A phenylalanine on a β-strand, with a tyrosine and a leucine nearby, marked the site addressed by a nanobody (VHH) on the dinitrogenase iron-molybdenum cofactor biosynthesis domain-containing protein of Draconibacterium. Every structure and binding outcome described here was predicted by computation, not measured.

Target sequence: MKKVAIPIANKKISEYLCGCSHFAFYDMDTKNTTISKKEVIDFSNADEVRLWIKNNGITDLILHRIKKELIGIFTSEKINLFVGVPMVSAGQIIEAYRCGKLESDKKIITEITN

Starting nanobody: QVQLVESGGGSVQAGGSLRLSCAASGSNIITLDSGWYRQAPGKQRELVAAITSGGSTYYADFVKGRFTISRDNAKNTVYLQMNSLKPEDTAVYYCKALIAEGRPGLRLNDYWGQGTQVTVSS

Here is the predicted structure of the unmutated complex.
Amino acid sequence: MKKVAIPIANKKISEYLCGCSHFAFYDMDTKNTTISKKEVIDFSNADEVRLWIKNNGITDLILHRIKKELIGIFTSEKINLFVGVPMVSAGQIIEAYRCGKLESDKKIITEITN
Amino acid sequence: QVQLVESGGGSVQAGGSLRLSCAASGSNIITLDSGWYRQAPGKQRELVAAITSGGSTYYADFVKGRFTISRDNAKNTVYLQMNSLKPEDTAVYYCKALIAEGRPGLRLNDYWGQGTQVTVSS
Repeated sequence: MKKVAIPIANKKISEYLCGCSHFAFYDMDTKNTTISKKEVIDFSNADEVRLWIKNNGITDLILHRIKKELIGIFTSEKINLFVGVPMVSAGQIIEAYRCGKLESDKKIITEITN
Repeated sequence: QVQLVESGGGSVQAGGSLRLSCAASGSNIITLDSGWYRQAPGKQRELVAAITSGGSTYYADFVKGRFTISRDNAKNTVYLQMNSLKPEDTAVYYCKALIAEGRPGLRLNDYWGQGTQVTVSS
């Protein structure tokens, strides 16, 4: 079972996690899409992040950029964390994900972990 | 199916040296931030040394210049050169690595090795 979270800004995947206006959640089994406002979560608080993951049943998180210190929180919760993904529409991203053709920018990945 | 395999542990007398290796195996992987941790019996696991994907290094205060962490990206391997070993260094040493892997896209995961015993006798 896969439930994919994508942070949204200006109708596209957000450049930064903390800069998104909301999250789009995609349930890969039911094909349902739901929306959640970002403002209910303090992403500087690890316990709130872990609770958010559990309450929404997230298995995957697709991002462009993320603060280095948050990577460990998501990986410790066994979230499939995709970083460096192009800032295009969530629909394009989720279709690429479903088809096994999602691409990641290796430069962004190494830059964030430098 | 990514695995981290430590090697190079063993027994040595005080003042001796050991070189630990941590090799990452898997198809289409990138080894990113990596580190060595140790755990002595009855104690908490503690960071020994870390190295970023860009090669910046960090050492715990107790290392005091005796250990050197390094990486060989072509081999997906991280090393810990341990010199001037003391009985207090006796512990199981674990490597940890953040690895980008797989399809769809490259996802980030943390992996731990199984540990290698280091024993330093007086």

Numbering ran sequentially along each chain, not by an antibody scheme. All replacements were made in the nanobody, and each step was compared with the parent, the best design up to that point. Initially, CDR3 lay along target residues Leu81 to Val83 and Leu102 to Ser104, while CDR1 and CDR2 met the target's C-terminal end.

Step 1 combined T52I, G54D and D110A, and greatly underperformed the parent in silico. In CDR2, Thr52 and Gly54 had touched target Asn114, and in CDR3, Asp110 had hydrogen-bonded to target Thr75. The variant could not be placed reliably, leaving the cause unresolved.

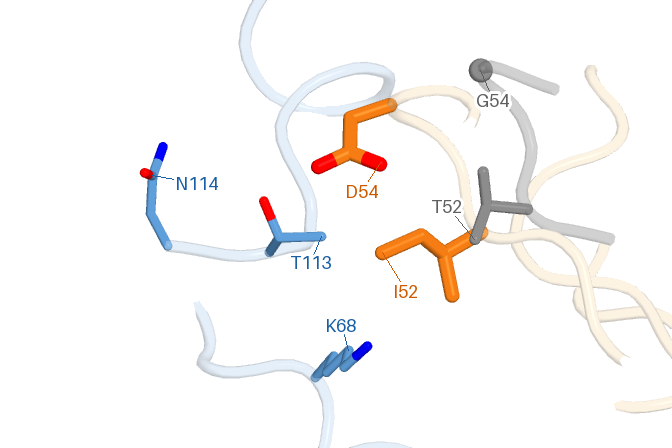
T52I and G54D are shown near target Lys68, Thr113 and Asn114, with old side chains gray, new ones orange and target residues blue. Throughout, dashed lines are the polar contacts of just the one model drawn; the discussion ignores those that don't recur across predictions.

Step 2, with D33E, G105Y and L108A, made binding far less likely, by the model. Binder Asp33 had formed a salt bridge with target Lys68, and binder Gly105 and Leu108 had made backbone hydrogen bonds to target Leu102 and Leu81. No dependable complex emerged, perhaps partly because alanine could not replace leucine against target Ile71 and Val83.

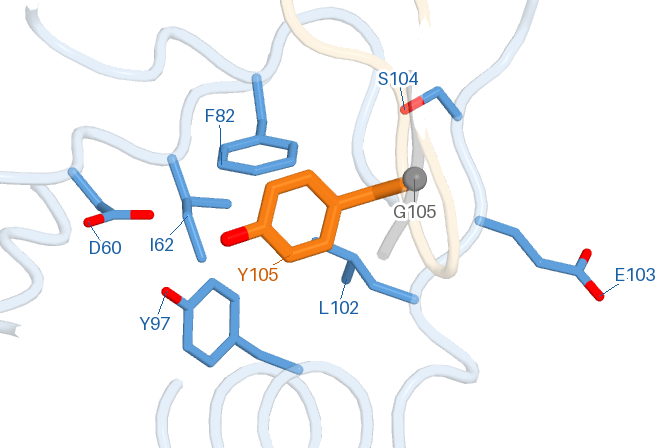
G105Y is overlaid on the earlier pose, near target Phe82, Tyr97 and Leu102.

Step 3 introduced P104R, G105P and L106V into CDR3 and outperformed the parent in silico by a wide margin. Binder Arg104 formed a salt bridge with target Glu103. The new proline covered target Phe82, Tyr97 and Leu102, taking over the latter two from the old proline, and binder Val106 added a backbone hydrogen bond to target Val83. These gains plausibly outweighed some lost CDR1 and CDR2 packing. All three replacements were carried forward.

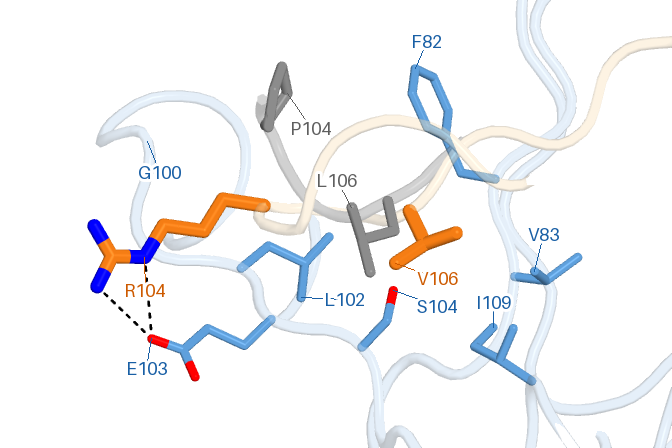
L106V and P104R appear with target Val83, Glu103, Ser104 and Ile109.

In step 4, L32F and R107N gave a design much less likely to bind, by the model. Leu32 in CDR1 had rested on target Thr113, while binder Arg107 had hydrogen-bonded to target Asn80 and lain against target Phe82. Without a trustworthy pose, the contacts offered no explanation.

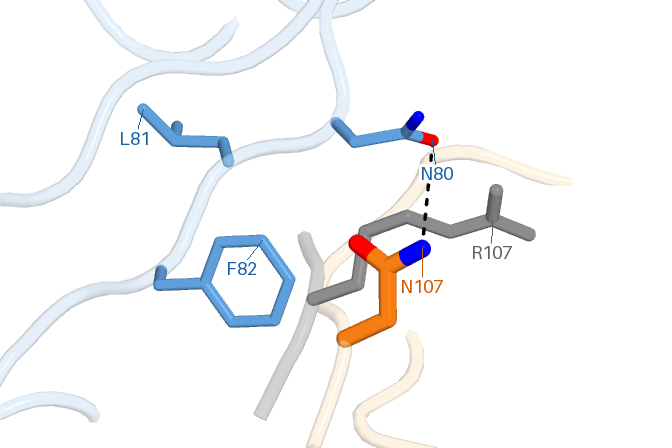
R107N is shown beside target Asn80, Leu81 and Phe82.

Step 5 paired R104S with L108V and underperformed in silico. Serine reduced the salt bridge with target Glu103 to a hydrogen bond. Valine kept the backbone bond to target Leu81 but no longer packed against it. Either the lost charge or the shorter reach could have been responsible.

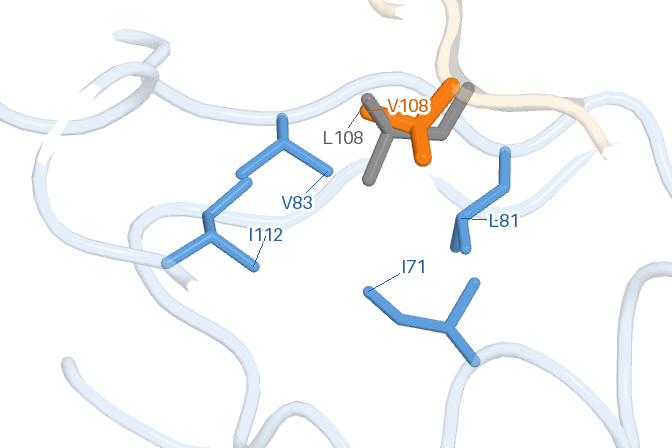
L108V is shown among target Ile71, Leu81, Val83 and Ile112.

With D33E and P105L, step 6 was more likely to bind than its parent, by the model. Binder Glu33 preserved the salt bridge to target Lys68, and binder Leu105 covered the same target Phe82, Tyr97 and Leu102 as proline, possibly with a better hydrophobic fit. Binder Leu32 moved its packing to target Ile109 and gained a backbone hydrogen bond to target Thr113, which binder Thr52 now touched. This design became the parent.

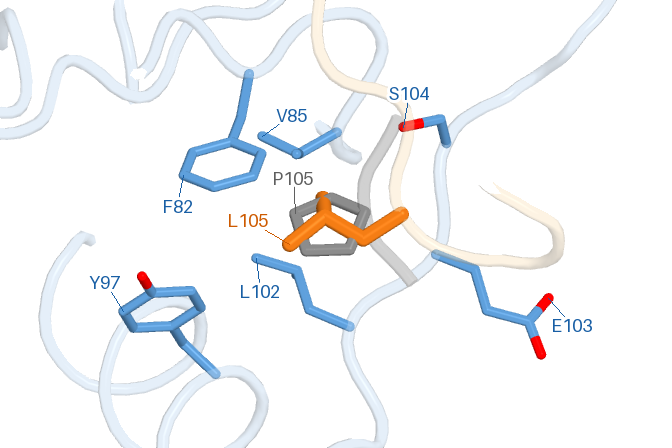
P105L appears with target Phe82, Tyr97 and Leu102.

Step 7, R104Q with L105Y, underperformed heavily in silico. Neutral glutamine lost the salt bridge to target Glu103, although binder Arg103 picked one up. Tyrosine left the hydrophobic patch around target Phe82 for target Lys106, suggesting that it fitted the patch poorly.

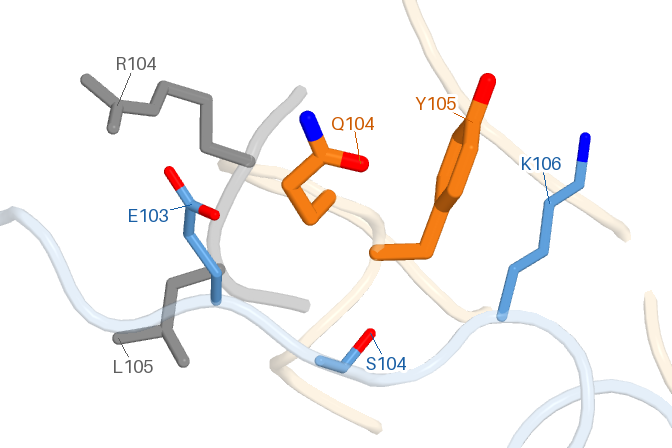
L105Y and R104Q are shown near target Glu103, Ser104 and Lys106, with the old binder overlaid on the new pose.

T52D and A100T, in step 8, left binding far less likely, by the model. Aspartate gave up threonine's packing on target Thr113, and binder Leu32 lost its backbone bond to that residue. Binder position 100 only grazed target Ile109 before and after, so the charge introduced into CDR2 seemed the likelier cause.

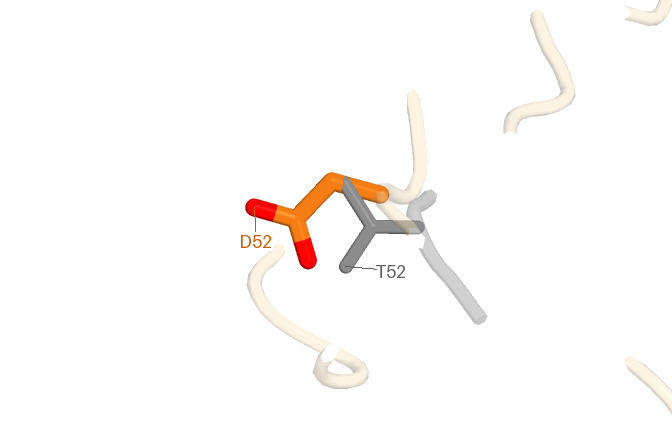
T52D is shown with the old binder overlaid on the new pose and no target residue close enough to draw.

Step 9 introduced L105F and V106F and strongly underperformed in silico. Binder Phe105 lacked leucine's contact with target Tyr97, and binder Phe106 lost the backbone bond to target Val83. Two adjacent rings may have been too bulky for the loop to lie along the strand.

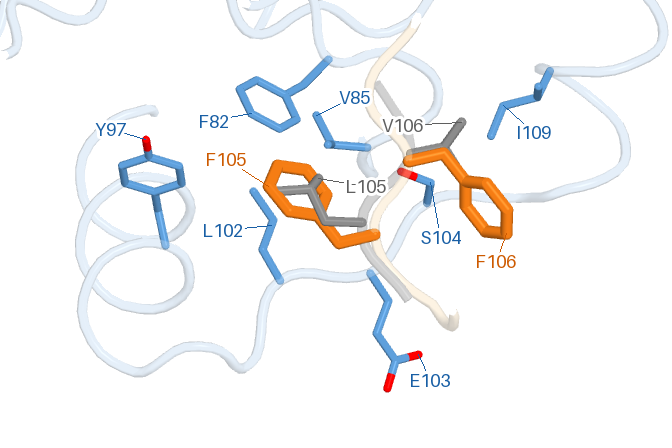
L105F and V106F appear with target Phe82, Tyr97, Leu102 and Ile109.

Step 10 restored two starting residues through R104P and L105G, and was much less likely to bind, by the model. Proline touched target Gly100 and Leu102 but forfeited the salt bridge to target Glu103. Glycine regained its backbone bond to target Leu102, which apparently could not compensate for the missing charge and hydrophobic side chain.

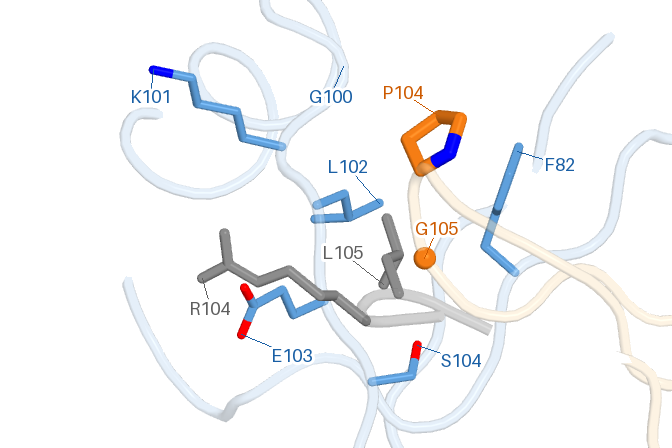
R104P and L105G are shown near target Gly100, Leu102 and Glu103, with the old binder overlaid on the new pose.

In step 11, T52K, L105P and R107L together greatly underperformed in silico. The new lysine lay close to target Lys68, where repulsion was likely. Binder Leu107 still packed against target Asn80 and Phe82, but proline missed target Tyr97, and CDR3 lost backbone-to-backbone bonds with target Val83 and Ser104.

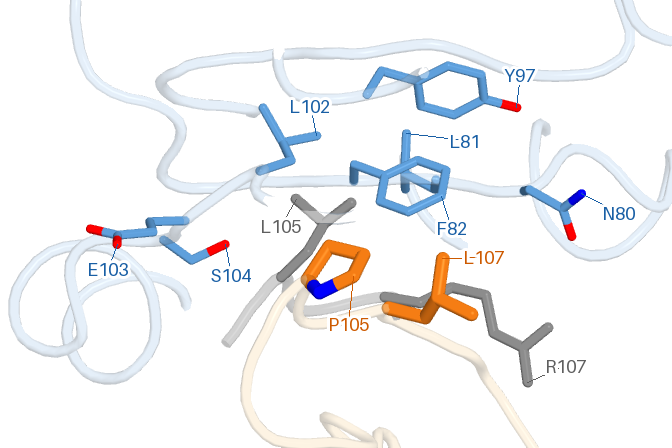
L105P and R107L appear with target Asn80, Phe82, Tyr97 and Leu102.

Step 12 comprised L105Q, V106L and R107P, and the model rated it far less likely to bind. Glutamine stayed on the patch and added hydrogen bonds to the target backbone. However, binder Leu106 lost its bonds to target Val83 and Ser104, and the salt bridge to target Glu103 disappeared. The new polar contacts seemingly did not repay these losses.

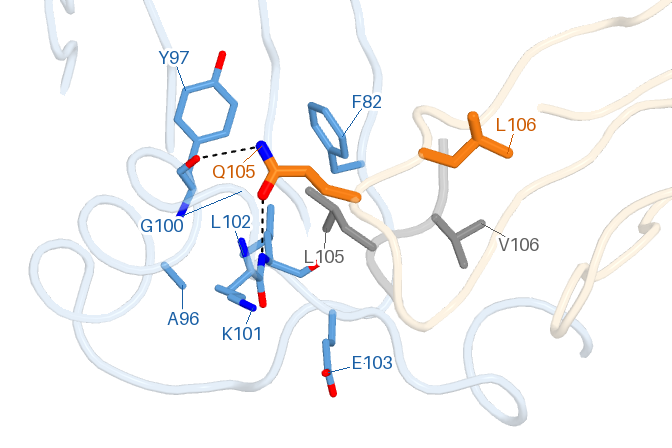
L105Q and V106L are shown with target Phe82, Tyr97, Lys101 and Leu102.

Step 13, G54D with L105F, underperformed by a large margin in silico. Binder position 54 remained in only glancing contact with target Asn114. Phenylalanine lay against target Asn80 and Phe82 and left target Tyr97 and Leu102, a probable contributor to the decline.

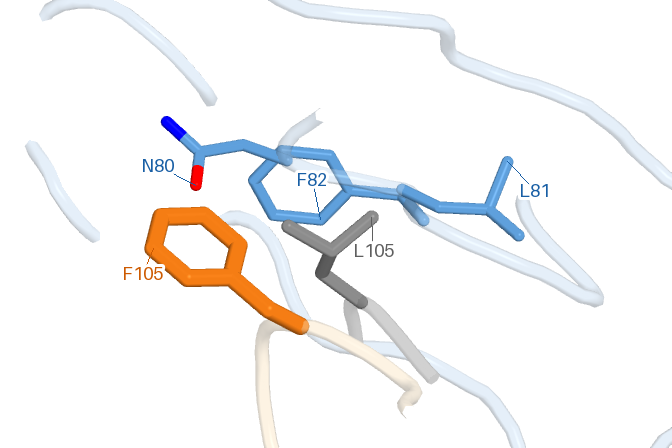
L105F is shown beside target Asn80, Leu81 and Phe82, with the old binder overlaid on the new pose.

After L105G and V106L in step 14, binding was much less likely, by the model. No reliable arrangement was found. Glycine removed the side chain covering the target's hydrophobic patch, and leucine may have disturbed the backbone bonds to target Val83 and Ser104, which were lost in step 12.

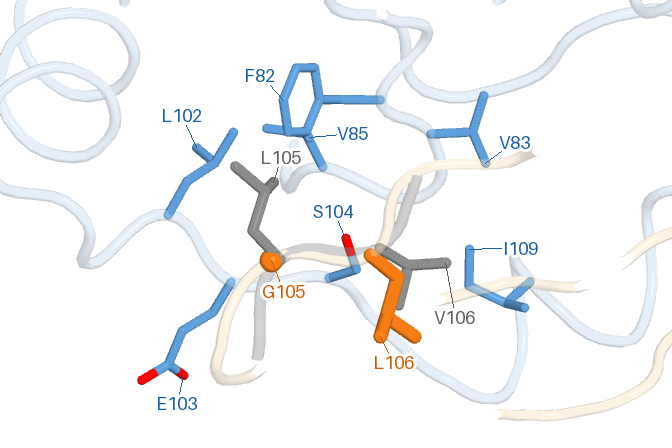
V106L and L105G appear with target Phe82, Val83, Ser104 and Ile109.

Step 15 combined R104Y and L105F and underperformed the parent in silico. Phenylalanine now covered the whole patch and also reached target Ile62, Val85, Ile93 and Ala96. Tyrosine lay along target Gly100 to Glu103 without a salt bridge, though binder Arg103 supplied one. These extensive contacts did not readily explain the outcome.

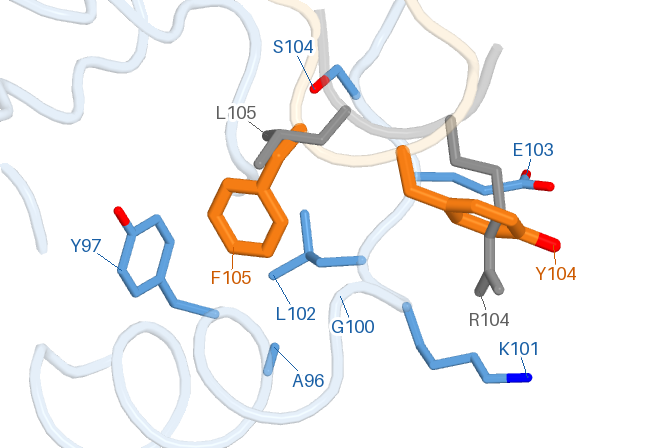
L105F and R104Y are shown with target Ala96, Tyr97, Leu102 and Glu103.

L32N and L98K made the step 16 design far less likely to bind, by the model. The nanobody adopted a different pose, in which asparagine lacked leucine's packing on target Ile109 and lysine lacked that on target Ile71. Polar side chains probably suited these nonpolar partners poorly.

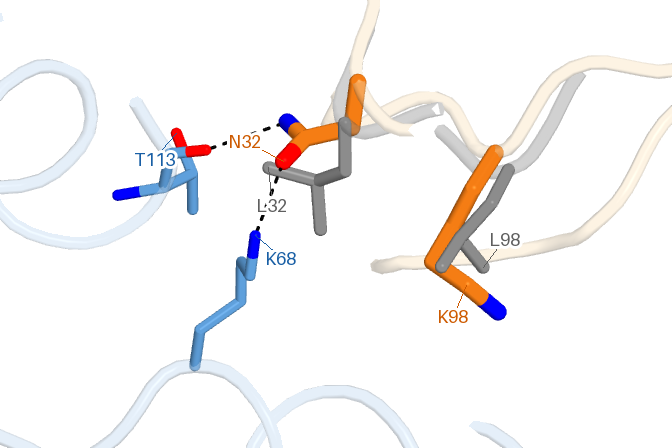
L32N and L98K are shown with target Lys68 and Thr113, the old binder overlaid on the new pose.

Step 17, carrying L32R and N109K, underperformed severely in silico. Arginine hydrogen-bonded to the backbone of target Asn114 instead of packing on target Ile109, and lysine settled against target Thr75. The pose shifted, separating binder Leu98 from target Ile71 and binder Leu105 from target Tyr97, which presumably cost more than the new contacts returned.

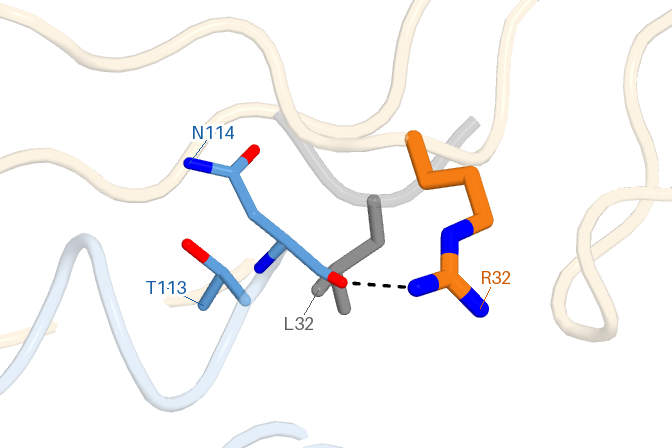
L32R is shown near target Thr113 and Asn114, with the old binder overlaid on the new pose.

Step 18, carrying S34T and D110Y, outperformed the parent in silico. Tyrosine exchanged aspartate's hydrogen bond to target Thr75 for packing on the target helix at Ile71 and Gly72, where the absence of a glycine side chain may have made room for the ring. Binder Asn109 now packed against target Thr75. Binder position 34 had no persistent target contact in either form, so tyrosine was the likelier contributor, although it was not tested alone. Both replacements were kept.

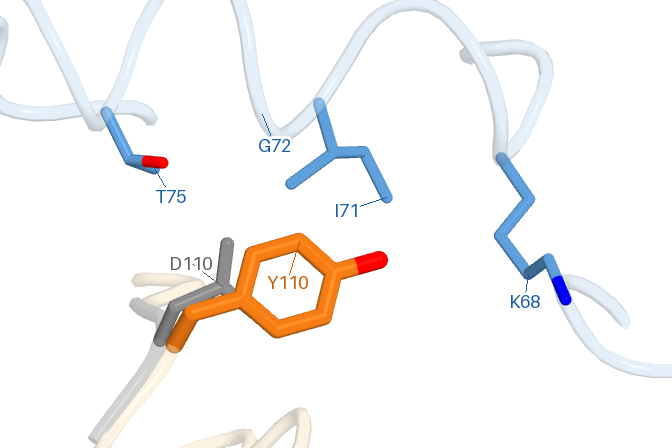
D110Y appears with target Lys68, Ile71, Gly72 and Thr75.

The step 18 design was the best overall, differing from the start by D33E, S34T, P104R, G105L, L106V and D110Y. It was far more likely to bind than the starting nanobody, by the model, and its interface was predicted with confidence.

Final nanobody: QVQLVESGGGSVQAGGSLRLSCAASGSNIITLETGWYRQAPGKQRELVAAITSGGSTYYADFVKGRFTISRDNAKNTVYLQMNSLKPEDTAVYYCKALIAEGRRLVRLNYYWGQGTQVTVSS

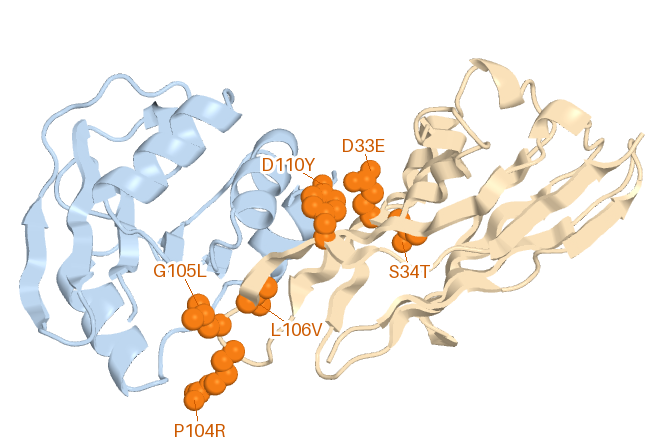
The final complex is shown with the target pale blue, the binder pale orange and side chains differing from the start as orange spheres.

Because replacements always came in groups, preferences at single positions remained inferences. The predictions favored a CDR3 held by backbone hydrogen bonds to target Leu81, Val83 and Ser104 and carrying medium-sized aliphatic side chains: Leu105 on target Phe82, Tyr97 and Leu102, Val106 on target Ile109, and Leu108 on target Ile71, Val83 and Ile112. Around this core they favored complementary charges, with binder Arg104 facing target Glu103 and an acidic binder residue 33 facing target Lys68. Binder Arg107 at target Asn80, binder Leu98 and Tyr110 on target Ile71, and binder Leu32 on target Ile109 supported the interface. The predictions disfavored designs with aromatic residues, glutamine or glycine at binder position 105, side chains larger than valine at 106 or smaller than leucine at 108, polar residues at 32 or 98, and a charge of either sign at 52.